The target is a gp53-like domain-containing protein from Bacteroides.

Target sequence: MSTKNLSQNGYYKLPDGLLIQWGTGGNGVNQIVYFPTSFYNTSYVVVTTAISSVMNSIVKMINGKNISYFKVYSVGPTIEAGEIFGWIAIGRWK

Starting minibinder sequence: SKSRVEKILEFLKAVFEVYESSDGAPTEEQVKELKKVLKEALGDYPEAVKEAEKLLEEARKSGGNAREKLAEVMAIAALALFEELS

Computed backbone of the complex, before any changes:
Amino acid sequence: MSTKNLSQNGYYKLPDGLLIQWGTGGNGVNQIVYFPTSFYNTSYVVVTTAISSVMNSIVKMINGKNISYFKVYSVGPTIEAGEIFGWIAIGRWK
Amino acid sequence: SKSRVEKILEFLKAVFEVYESSDGAPTEEQVKELKKVLKEALGDYPEAVKEAEKLLEEARKSGGNAREKLAEVMAIAALALFEELS
Repeated sequence: MSTKNLSQNGYYKLPDGLLIQWGTGGNGVNQIVYFPTSFYNTSYVVVTTAISSVMNSIVKMINGKNISYFKVYSVGPTIEAGEIFGWIAIGRWK
Repeated sequence: SKSRVEKILEFLKAVFEVYESSDGAPTEEQVKELKKVLKEALGDYPEAVKEAEKLLEEARKSGGNAREKLAEVMAIAALALFEELS
């Protein structure tokens, strides 16, 4: 049976070993984002998207991966470069 | 039957499976199947479907950035997911 938490910061575990996690990052240029649950290894992919009213010119760079968190560095032309962002992470839990 | 959220997560799974294959470039048959699952998952978001279909074709045709195109498809699906969860 799948294990899931379908909240705003949540996860979806599939019996075949897939783990999808998602949430929002805090507001800041350098952040550590903690996953709701751990991945099996660091082979997961993280995709980010801007949620703020300043949608252009903001780039979130993944500059560190751990089974329990990822590190992000924000690049943009304004103070909003540290704006809240959405993320999704896809990998395996086994 | 599956909820909208679960359908989107299954689409993300399908895209990720192509993403983690050898070079990430989907075959023509994989694109056809992904488009079918995409329409089932994101049917309430027609502009997202159109953009994702374009990106899937670009990923198939891409020489060196197929994974980048698939990541953009995953980002589109993530936006739809966040909308459904709000």

Every structure and outcome here comes from prediction, and no binding was measured.

Our first trial is E6K, and the predicted effect is negative. In the starting design, the current lead, E6 on helix 1 forms a salt bridge with the target's K4. Lysine reverses that charge, and the variant finds no reliable placement on the target, plausibly because the pairing is lost.

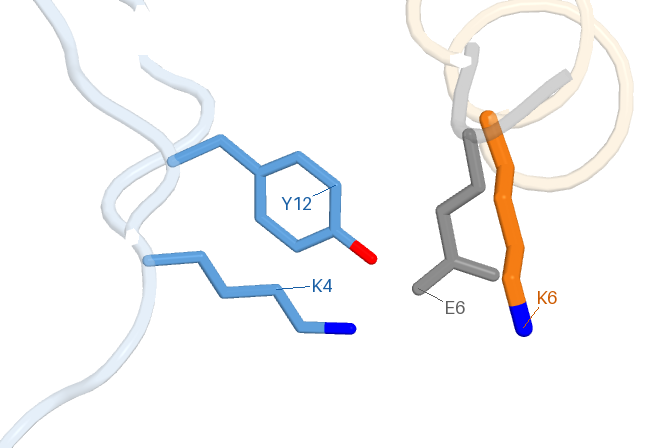
E6K beside target K4 and Y12, with the old side chain gray, the new one orange and target residues blue. Only one of the repeated predictions is pictured each time, with dashes for its possible hydrogen bonds; the text follows the consensus of the predictions, so the two can differ.

With F16L, also on helix 1, the design is predicted to bind more weakly. F16 rests against the target's L18, V45, I90 and G91. Leucine is hydrophobic too, but the complex becomes uncertain, suggesting that this patch needs the broad aromatic ring.

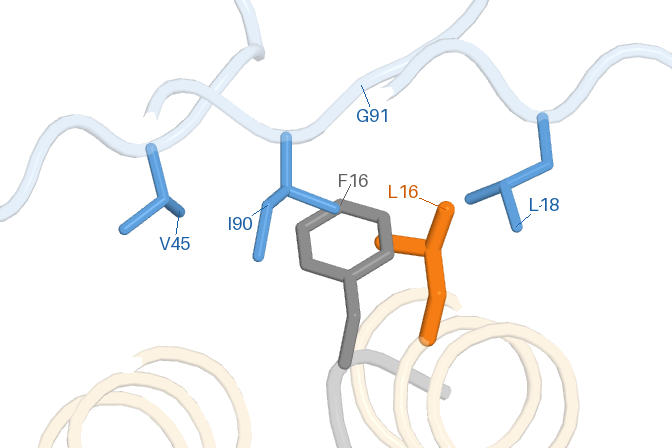
F16L with target L18, V45, I90 and G91.

On helix 4 we try L81Q, which comes out behind in the prediction. The leucine lies against the target's W22, while the glutamine variant has no dependable binding mode. A polar amide is probably a poorer cover for that tryptophan.

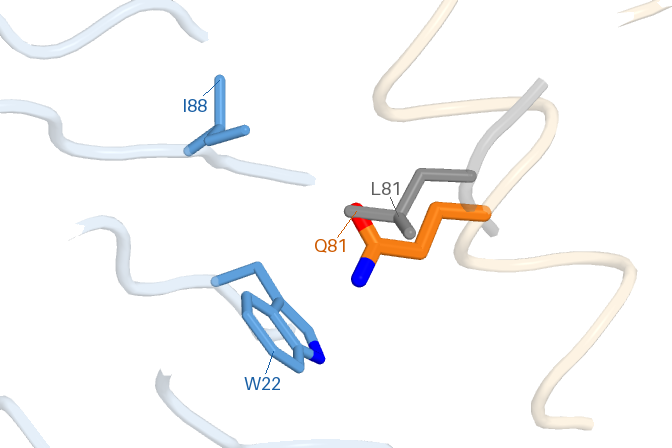
L81Q with target W22 and I88.

Next is K13P, and predicted affinity falls. K13 lays its carbon chain on the target's L14 and L18 and pairs its charge with D16. Proline has neither the reach nor the charge and tends to disrupt helices; any of these could explain why the variant's position is unresolved.

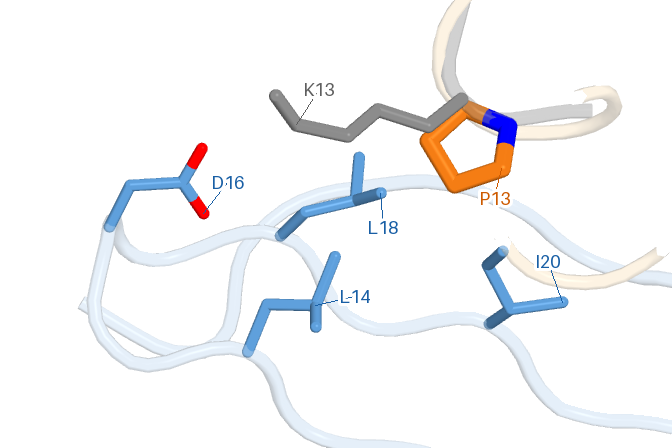
K13P laid onto the earlier design's pose, with target L14, D16, L18 and I20.

Y19R leaves predicted affinity about the same. The tyrosine on helix 1 leans on the target's V45, which arginine only grazes, so this contact seems to contribute little. We keep the tyrosine.

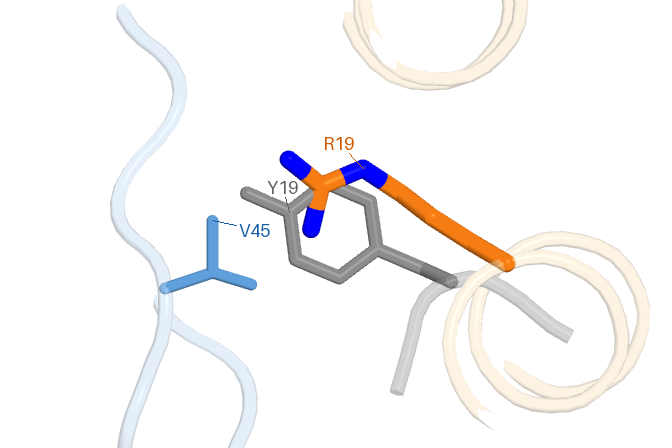
Y19R with target V45.

Back at binder position 6, E6D is expected to be a weaker binder. Aspartate keeps the negative charge, yet the variant cannot be docked with confidence. It is one carbon shorter than glutamate, so the bridge to the target's K4 may depend on reach as well as charge.

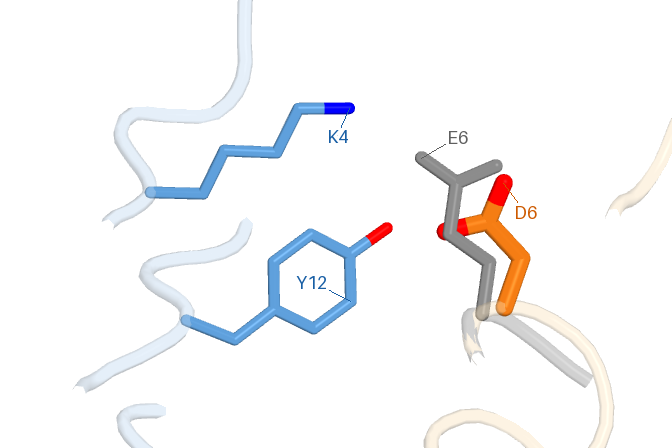
E6D laid onto the earlier design's pose, with target K4 and Y12.

For L9F, the predicted effect is negative. L9 on helix 1 nestles among the target's Y12, I20 and W22. With phenylalanine no clear arrangement emerges, perhaps because the larger, rigid ring crowds a space that leucine already fills.

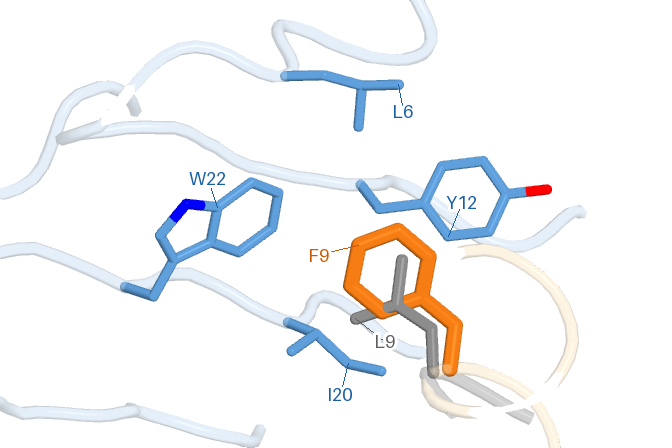
L9F with target L6, Y12, I20 and W22.

F16R comes out behind in the prediction. It puts a flexible, charged chain where the ring covers the target's L18, V45, I90 and G91, and the model settles on no firm complex. As with leucine, losing the ring is a likely cause, and burying a charge may add a cost.

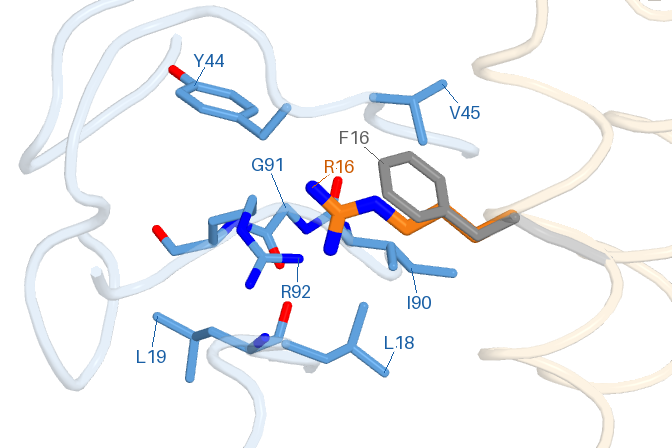
F16R laid onto the earlier design's pose, with target L18, L19, Y44, V45, I90, G91 and R92.

With K13R, predicted affinity rises. Like lysine, arginine lies along the target's L14 and L18 and forms a salt bridge with D16. Its broad, flat tip may fit better, but the unchanged partners do not explain the gain. This design becomes the current lead.

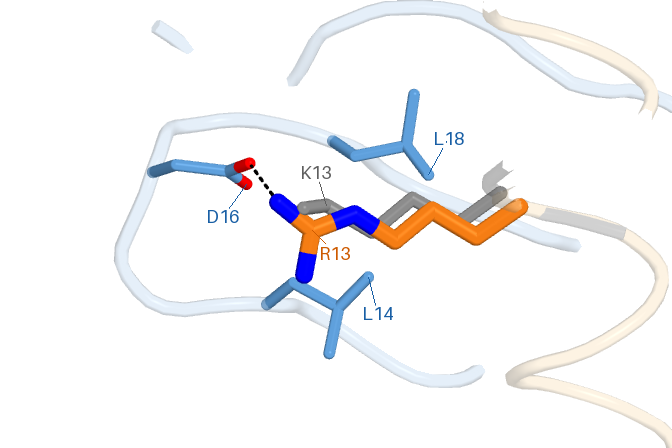
K13R with target L14, D16 and L18.

Now E6A, and the design is predicted to bind far more weakly. Alanine has no charge to offer the target's K4, and the variant's placement is unreliable. Lysine, aspartate and alanine all point to a need for glutamate's combination of length and charge, though the contacts do not say why alanine costs the most.

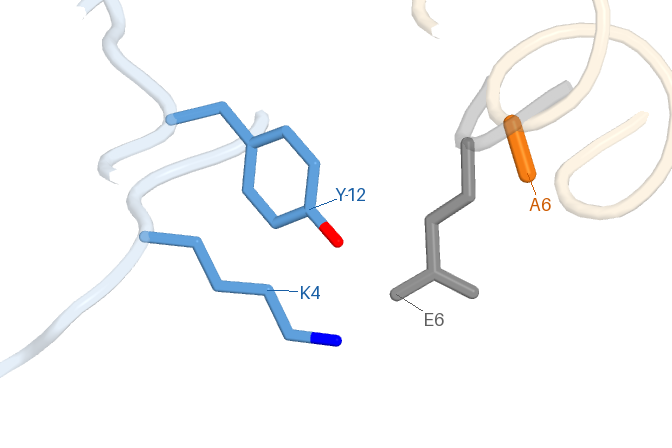
E6A with target K4 and Y12.

L81F is expected to be a stronger binder. Phenylalanine keeps leucine's contact with the target's W22 and also reaches I88. Elsewhere on helix 4, M74 picks up the target's V45 and F82 picks up G23 and I88, while L79 loses its packing against T49. Together with the glutamine result, this suggests that the site rewards more hydrophobic surface. F81 joins R13 in the current lead.

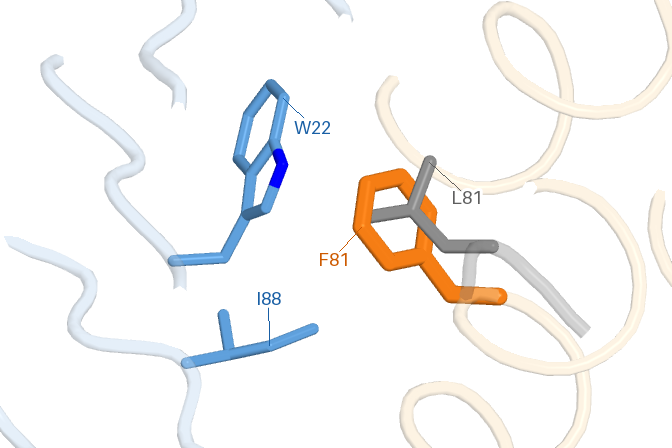
L81F with target W22 and I88.

Nearby on helix 4, L79N comes out ahead in the prediction. In the current lead, the leucine only brushes the target's T49 and A50. Asparagine makes hydrogen bonds to T49 and to the backbone of A50, where a strand gives way to a loop. The gain probably comes from replacing an underused hydrophobic group with one that matches these polar partners, and we carry N79 forward.

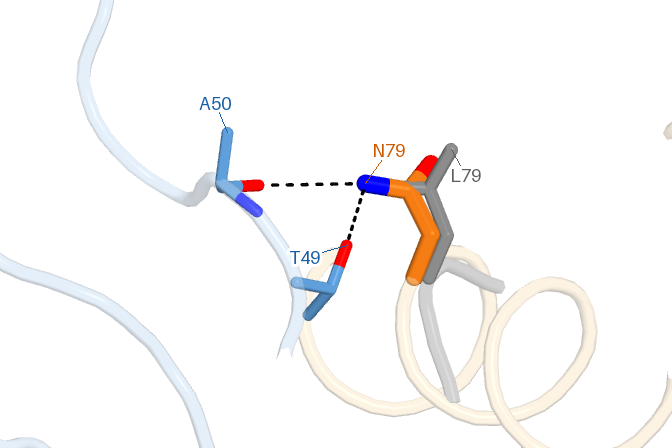
L79N with target T49 and A50.

With F82M, predicted affinity falls. F82 on helix 4 spreads across the target's W22, G23, T49, I51, G86, W87 and I88, whereas methionine retains only W22. The binder's A75 now touches the target's V47 as M74 lets go of it, and N79 trades its hydrogen bond to T49 for simple packing. The ring seems both to fill this site and to hold the helix in position.

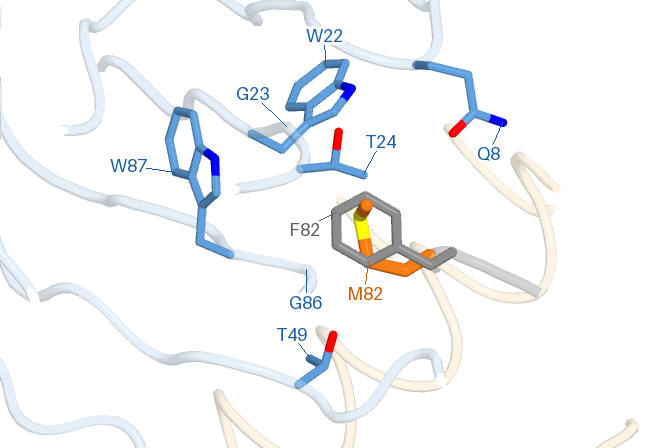
F82M with target Q8, W22, G23, T24, T49, G86 and W87.

For F16I, the predicted effect is strongly negative. The ring's fit against the target's L18, V45, I90 and G91 gives way to an ill-defined complex. Again, hydrophobicity alone appears insufficient. Isoleucine branches close to the backbone, which may suit the site and the helix even less than leucine does.

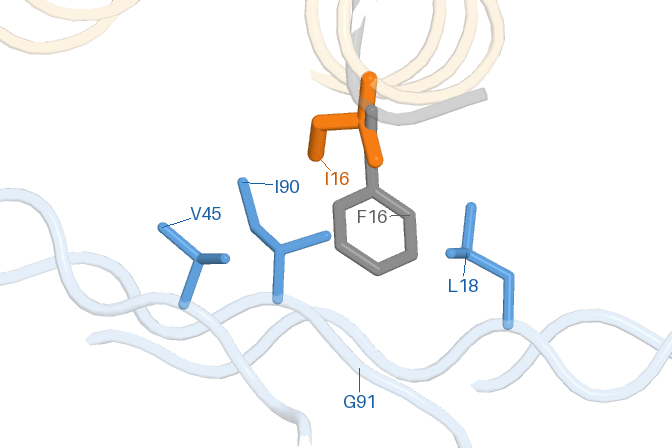
F16I with target L18, V45, I90 and G91.

K7L comes out about level in the prediction. Neither lysine nor leucine at this helix 1 position makes a lasting contact with the target, which probably explains the indifference. The current lead stands.

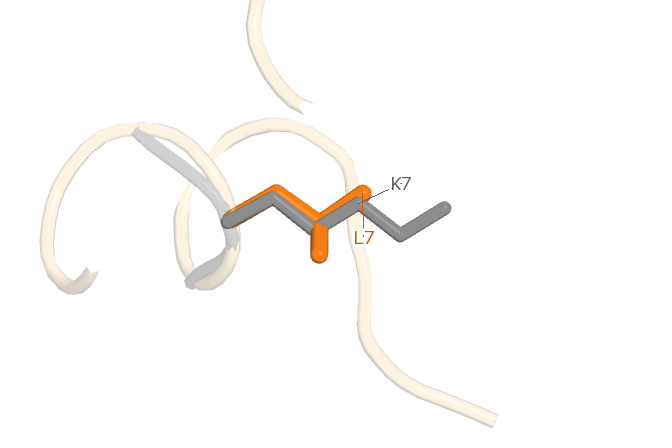
K7L, with no target residue close enough to be drawn.

The predicted effect of E20D is neutral. E20 on helix 1 only skims the target's R92, and the shorter aspartate has no consistent contact. So marginal an interaction apparently leaves little to lose, and E20 stays.

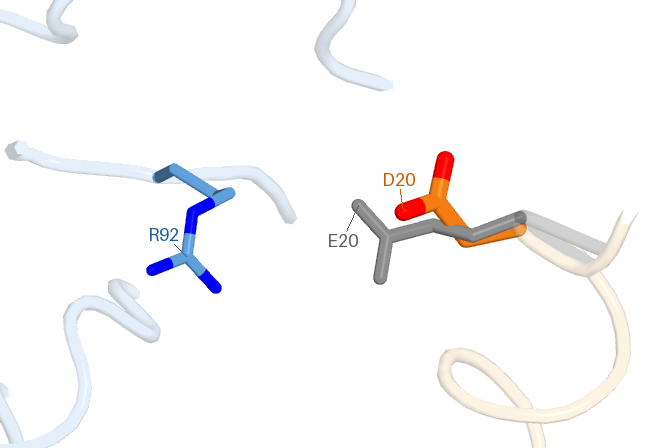
E20D with target R92.

The best design overall carries K13R, L81F and L79N. It is predicted to bind much more tightly than the start, with a confidently modelled interface.

Final sequence: SKSRVEKILEFLRAVFEVYESSDGAPTEEQVKELKKVLKEALGDYPEAVKEAEKLLEEARKSGGNAREKLAEVMAIAANAFFEELS

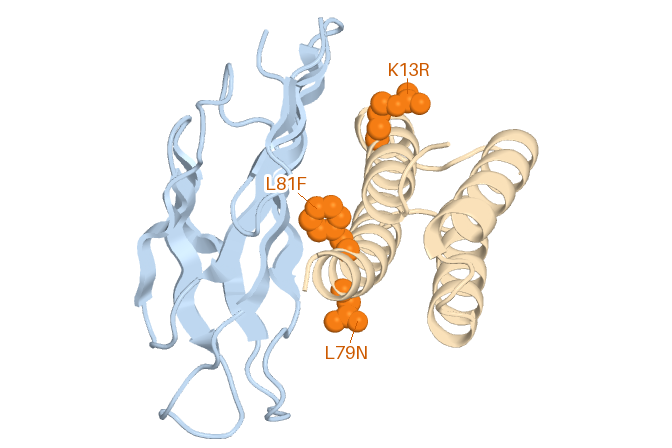
The whole final complex, with the target pale blue, the binder pale orange and side chains that differ from the start as orange spheres.

So what does this target want? The predictions favor two helices covering the hydrophobic face of its strands. On binder helix 1, they favor phenylalanine at 16 over the target's L18, V45, I90 and G91, and leucine at 9 among Y12, I20 and W22. On helix 4, they favor phenylalanines at both 81 and 82, against the target's W22 and I88. The binder's L12, M74, A78 and L85 extend this packing, though no trial tests them.

Around that core, the predictions favor well-placed polar groups: glutamate at 6 to reach the target's K4, and asparagine at 79 to bond with T49 and the A50 backbone. Arginine is preferred at 13, where it keeps its packing on the target's L14 and L18 in the final model, although its bridge to D16 is not evident there.

The predictions argue against giving up the rings at binder positions 16 and 82, a bulky ring at 9, a polar amide at 81, proline at 13, and shortening, removing or reversing the charged side chain at 6. Positions 7, 19 and 20 tolerate the single edit tried at each, with no predicted gain.